Design review of a minibinder against a Pseudomonas tail fiber assembly protein

Target, the Pseudomonas tail fiber assembly protein: MEISVMATKAIEETSGVAATEPPQVIIESIQKRKDGTYVVINNGYPYHATLNETPDVYQQVLDMIKDGAEVADYAEPVMVKPSPAEAATDEYNRLRGVADFTIAPLQDAVELDEATEKEITDLKAWKQYRVLLSRVSLQPGYPNTIKWPSAPE

Starting binder: MTLKELADILDELYREFYAILGSDDSPEEQFRQLEDLLKRTREVYAKLEELERNGFDSRVLKYAMVDARDLIAYVMYAIEYADFMRRQ

The predicted pose of the binder on its target:
Amino acid sequence: MEISVMATKAIEETSGVAATEPPQVIIESIQKRKDGTYVVINNGYPYHATLNETPDVYQQVLDMIKDGAEVADYAEPVMVKPSPAEAATDEYNRLRGVADFTIAPLQDAVELDEATEKEITDLKAWKQYRVLLSRVSLQPGYPNTIKWPSAPE
Amino acid sequence: MTLKELADILDELYREFYAILGSDDSPEEQFRQLEDLLKRTREVYAKLEELERNGFDSRVLKYAMVDARDLIAYVMYAIEYADFMRRQ
Repeated sequence: MEISVMATKAIEETSGVAATEPPQVIIESIQKRKDGTYVVINNGYPYHATLNETPDVYQQVLDMIKDGAEVADYAEPVMVKPSPAEAATDEYNRLRGVADFTIAPLQDAVELDEATEKEITDLKAWKQYRVLLSRVSLQPGYPNTIKWPSAPE
Repeated sequence: MTLKELADILDELYREFYAILGSDDSPEEQFRQLEDLLKRTREVYAKLEELERNGFDSRVLKYAMVDARDLIAYVMYAIEYADFMRRQ
């Protein structure tokens, strides 16, 4: 199981439901682990409910179960340690996405002759950053040791 | 805190995450490191939410909030795995 697939599924499953409910503490999707702890969605966040570390949430989960809440079995994770190349690709894609979306409106403003001086400066900085991102795979240490460029202001 | 400062912290948290996963540390050490990472990531997410509630409207803020939520989920999954492995 890939790490990114798990996170994507968690976000998709929570985004459509929790946003419209009444204001109160919301615990959802109670899944029981073999060790007697629970994994839940707590106010839209994935949350591990344990007696020792999160006693209030853990007790609330127990109370809900006593009151008839459904409990599924938690599928214990099976995780493949990512290769350095897989980690580098994932980080590149994440950073490139921010750059592309930031650049698009700045580029539009320049093309329309409507850019402020700050927008022109910002566009150049973000394009320089994107160029450095595109060259990360050319670094001598890639993919084991990578010097990631710093995002602009 | 500014959006830039929060985004830089989030980028460092992502790099820490991959470093923990790629390390040869024991599952017990990875579990502890991941729990600390989760706490810090939740703090970043809360501060990003504060910026949004205060009316900050930016495509970069939207992406940072998604990236922070994603990292919370990744770290939660990795914590469960490390916890399972340390109990073996």

All structures and binding effects described here are computed predictions, and none is a laboratory measurement.

The first step makes the substitution A73G in binder helix 3. Judged against the template, meaning the best design so far, the variant's predicted hold on the target is neither firmer nor looser. A73 only grazes target A10 and glycine makes no stable contact, so there seems little to lose. The starting design remains the template.

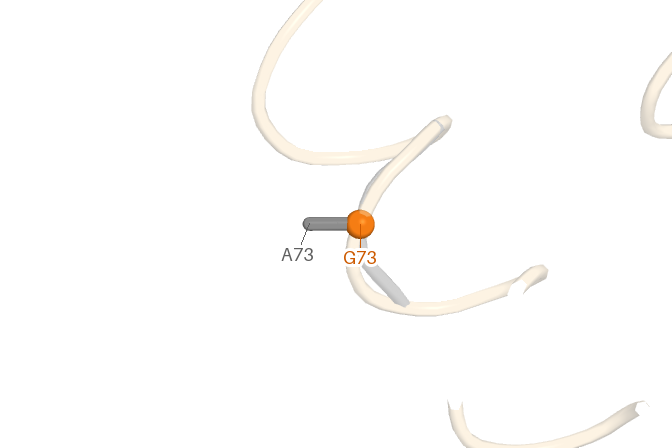
A73G, with the old binder overlaid on the new pose and no target residue near enough to draw; close-ups show old side chains in gray, new ones in orange and target residues in blue. These views use one predicted model apiece and draw its polar contacts as dashes; the text goes by what most predictions agree on, which may be fewer bonds.

The next step is D24K+R42T+E80P. The predicted consequence is weakened binding, with no reliable pose. Of these residues only D24, in a binder loop, reaches the target, brushing K81. A lysine there could repel K81, and proline could disrupt binder helix 3, but the effects cannot be separated.

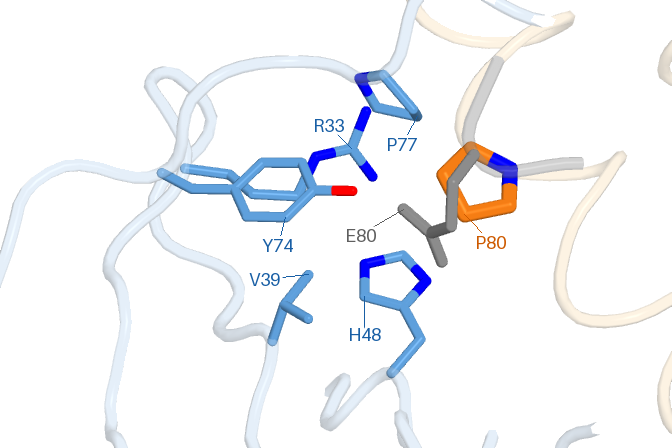
E80P, with target R33, V39, H48, Y74 and P77.

Against the template, D11A+R42L+A78T loses heavily on predicted affinity, and its placement becomes uncertain. In the template, D11 on helix 1 forms a salt bridge with target R94, and A78 on helix 3 rests against target M79. Removing the charge is a plausible cause, though the other substitutions may contribute.

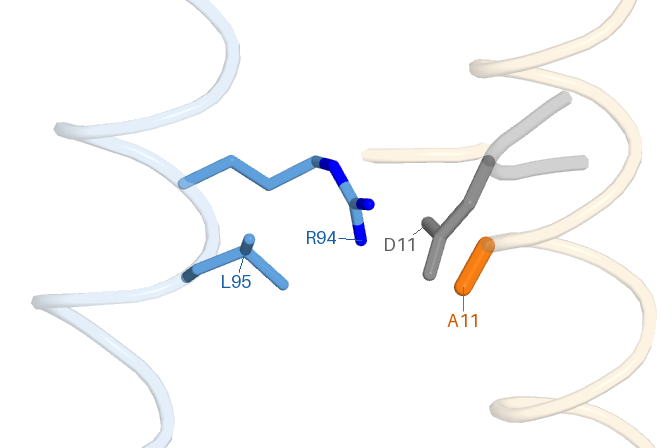
D11A, with target R94 and L95.

What Y18H does is reduce predicted binding. Y18, on binder helix 1, lies against A87 and E91 of a target helix. The smaller histidine may cover that surface poorly, but the variant yields no trustworthy pose to confirm this.

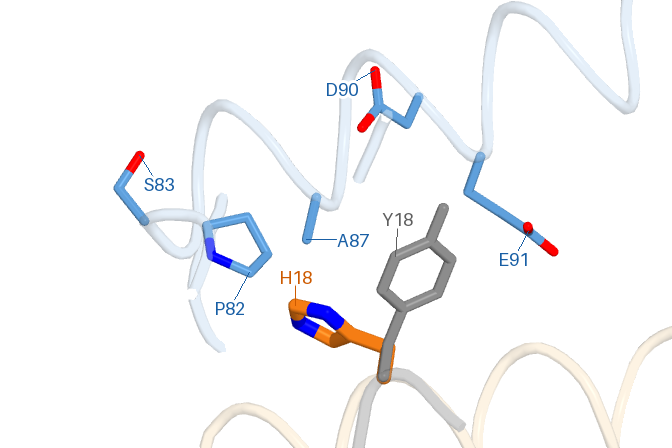
Y18H, with target P82, S83, A87, D90 and E91.

With R15Y, the modelled hold is far looser than the template's, and no convincing pose emerges. R15, also on helix 1, pairs with target E91 and leans on target W148. Tyrosine could offer packing but no positive charge, which suggests that the salt bridge matters.

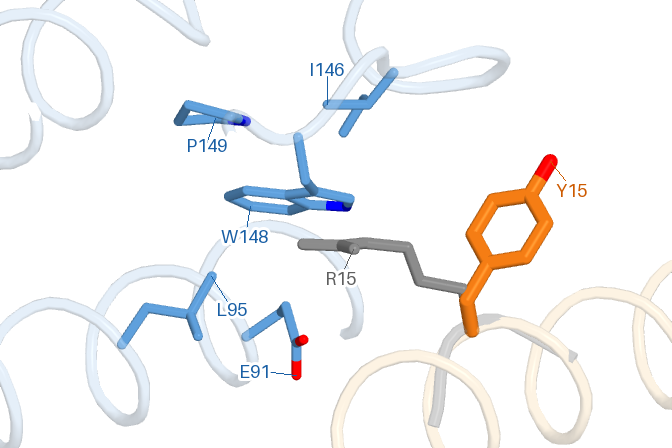
R15Y, with target E91, L95, I146, W148 and P149.

The computed consequence of F17L is preserved binding. The phenylalanine on binder helix 1 touches target I3, while leucine finds no lasting partner. That contact appears dispensable, and the template stays as it is.

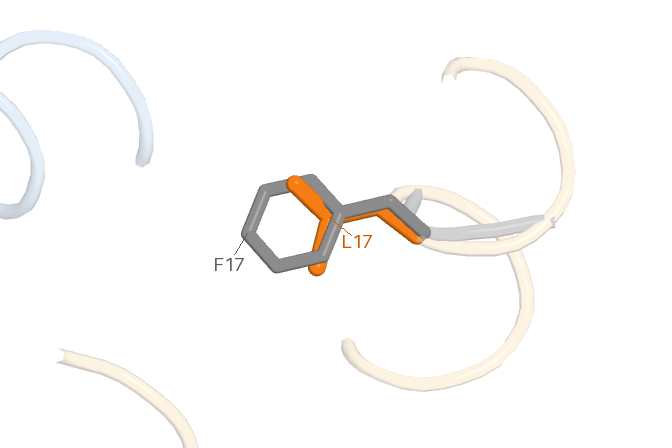
F17L, with the old binder overlaid on the new pose and no target residue near enough to draw.

Against the template, D11Q loses badly on predicted affinity and has no dependable pose. Binder D11 sits near the like-charged target E91, so a neutral amide might seem helpful, but it also gives up the salt bridge to target R94. Together with the earlier variant containing alanine here, this suggests that the attraction outweighs the repulsion.

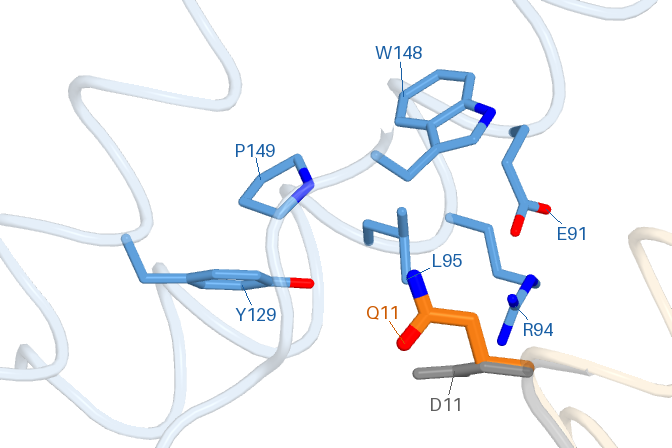
D11Q overlaid on the earlier design's pose, with target E91, R94, L95, Y129, W148 and P149.

Y63R essentially leaves predicted binding as it was. On binder helix 3, arginine covers target G97, V98 and F101 just as tyrosine does. Its long side chain apparently supplies enough packing without a ring. The template keeps Y63.

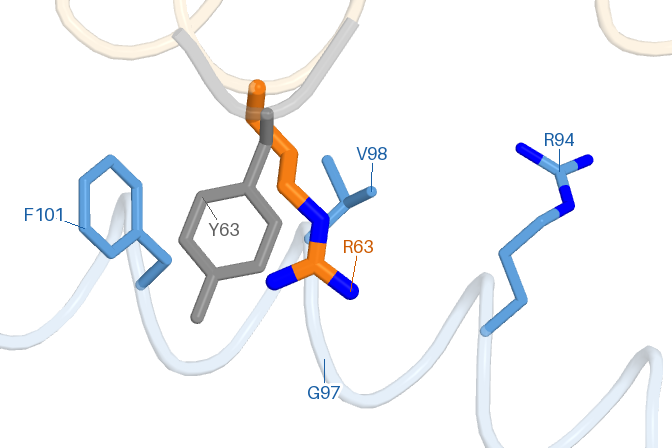
Y63R, with target R94, G97, V98 and F101.

Judged against the template, the D83F variant's expected hold is looser, and its pose is unresolved. D83, late in binder helix 3, has no persistent target contact, so the contacts do not explain the loss.

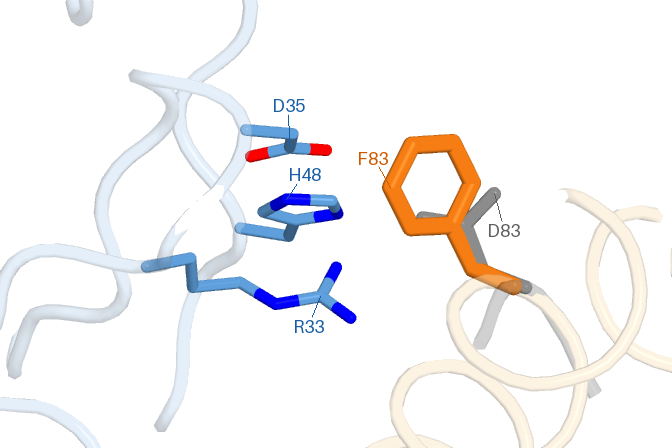
D83F overlaid on the earlier design's pose, with target R33, D35 and H48.

For L21Y, the predicted consequence is weakened binding, again without a reliable pose. L21, on binder helix 1, nestles against the nonpolar target residues I3, M79 and P82. Tyrosine may be too bulky or too polar for that spot.

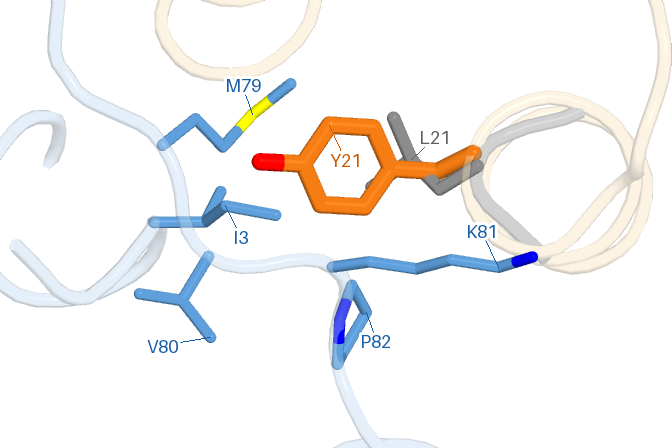
L21Y overlaid on the earlier design's pose, with target I3, M79, V80, K81 and P82.

Against the template, Y18R+D70N+F84Y wins on predicted affinity by a wide margin. R18 keeps the tyrosine's packing against target A87 and E91, extends it to D90, and adds a salt bridge to E91 and a hydrogen bond to Y45, despite lying near the target's positive R94. On binder helix 3, D70 had no stable partner, whereas N70 packs against and hydrogen bonds to target Y47. Y84 lies on target P77, where F84 lay on E76.

The pose also shifts: binder F17 and L21 leave target I3 and meet Y45, and binder S23 loses its backbone hydrogen bond to target K81. Engaging the target strand that carries Y45 and Y47 may underlie the gain, but no single substitution can be credited. This variant becomes the template.

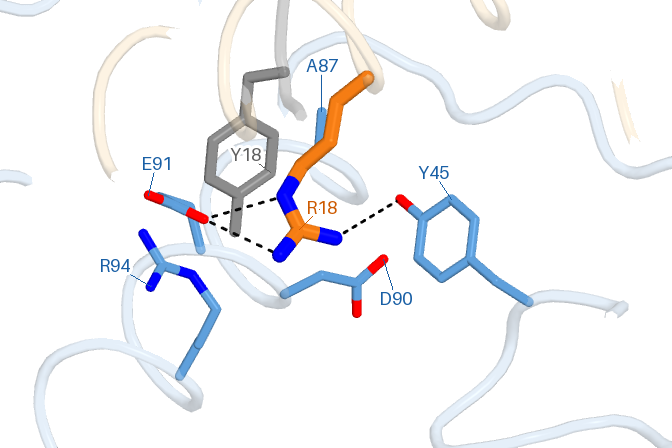
Y18R, with target Y45, A87, D90, E91 and R94.

What Y14W does is reduce modelled binding. Both rings pack against target R94 from binder helix 1. Elsewhere, binder F17 loses target Y45 while binder Y74 gains target P46, so the larger ring may nudge the fit, though these contacts give no clear cause.

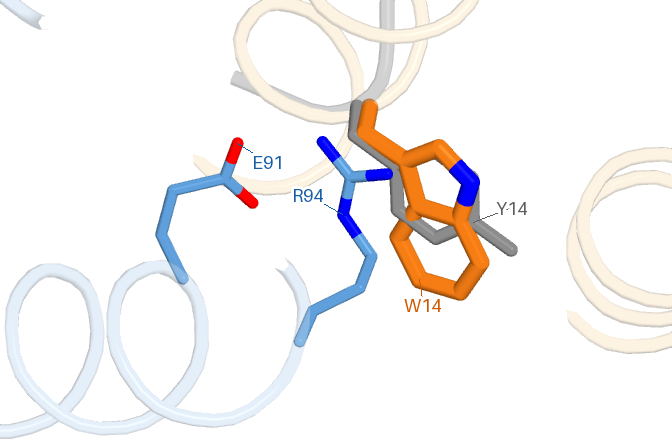
Y14W, with target E91 and R94.

Judged against the template, R18Y+A73S+Y74E has a much looser predicted hold, in a shifted pose. The restored Y18 packs against target A87 and D90 but lacks arginine's bonds to E91 and Y45. S73 gives up alanine's contact with target Y47. Binder Y74, on helix 3, had hydrogen bonded to the side chain and backbone of target N42 and packed against N42, Y45 and Y47, and glutamate retains none of this. Any of these losses could contribute.

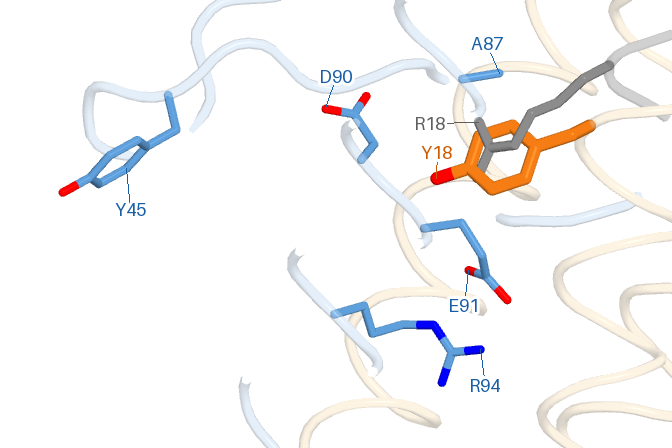
R18Y, with target Y45, A87, D90, E91 and R94.

The predicted consequence of Y74I alone is greatly weakened binding. Isoleucine still touches target Y45 but loses N42 and Y47, and new contacts from binder Y77 and E80 to target H48 do not compensate. As with glutamate, the likely problem is the absence of a broad ring tipped with a hydrogen-bonding hydroxyl.

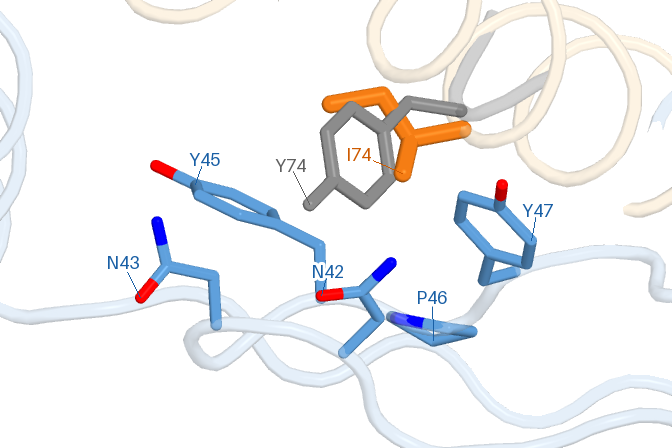
Binder Y74I, with target N42, N43, Y45, P46 and Y47.

Against the template, K4Q+F17Y+R42Q loses severely on computed affinity and cannot be placed with confidence. In the template, K4 on helix 1 hydrogen bonds to target S150 and the backbone of A151, and packs against E153. F17 rests on target Y45, and R42 on helix 2 only skims target E53. Removing positive charge near these glutamates may hurt, but the cause is not isolated.

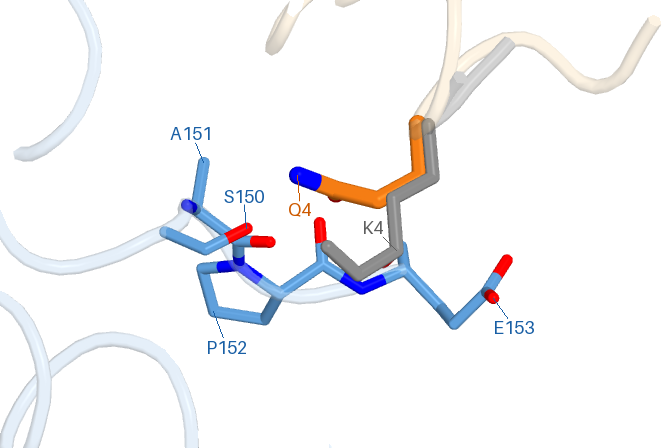
K4Q overlaid on the earlier design's pose, with target S150, A151, P152 and E153.

What A73G does on the current template is boost predicted binding. A73 packs against target Y47, whereas G73 forms a backbone-to-backbone hydrogen bond with target H48. Binder R59, R69 and E80 also gain contacts with target T102, D56 and Y74, respectively. Removing the methyl group probably lets helix 3 settle closer to the target strand. The same substitution was neutral in the starting pose, where A73 did not lie against that strand, so its value appears to depend on the pose. It is carried forward.

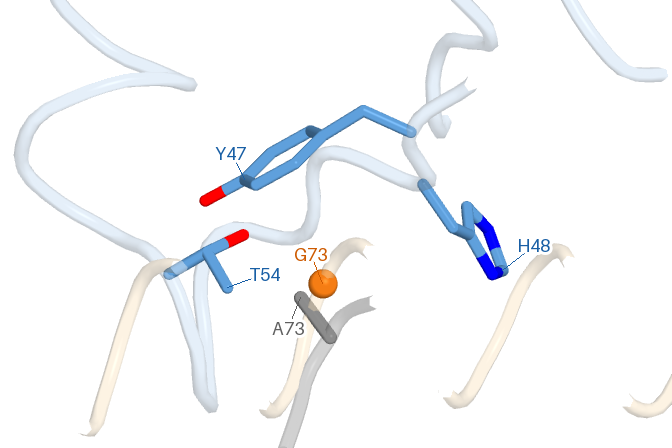
A73G, with target Y47, H48 and T54.

The best design overall is Y18R+D70N+A73G+F84Y, predicted to bind far better than the start and modelled with a confident interface.

Final binder: MTLKELADILDELYREFRAILGSDDSPEEQFRQLEDLLKRTREVYAKLEELERNGFDSRVLKYAMVDARNLIGYVMYAIEYADYMRRQ

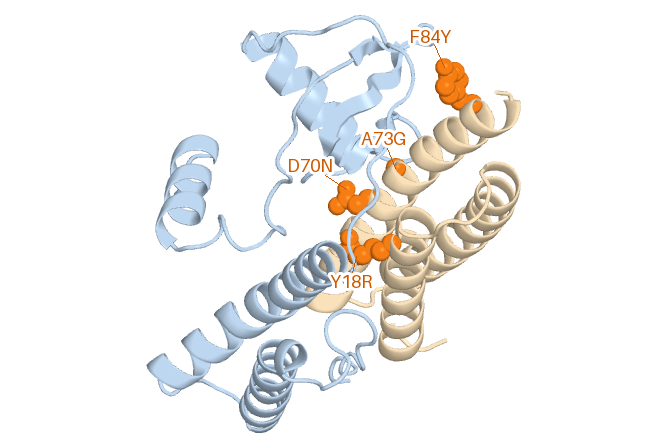
The final complex, with the target in pale blue, the binder in pale orange and side chains that differ from the start as orange spheres.

For this target, the predictions favor complementary charges on binder helix 1: aspartate at 11 for target R94 and arginine at 15 for target E91. They also prefer tyrosine to tryptophan at 14, and leucine to tyrosine at 21. On helix 3, they favor tyrosine at 74 against target N42, Y45 and Y47, and glycine at 73 once the helix lies beside target H48. Binder position 63 accepts tyrosine or arginine over target G97, V98 and F101.

Binder R18, N70 and Y84 are supported as a set, and K4 is worth keeping although it was never changed alone. The predictions argue against neutralizing binder positions 11 or 15, replacing the ring at 74, or placing histidine at 18 or phenylalanine at 83.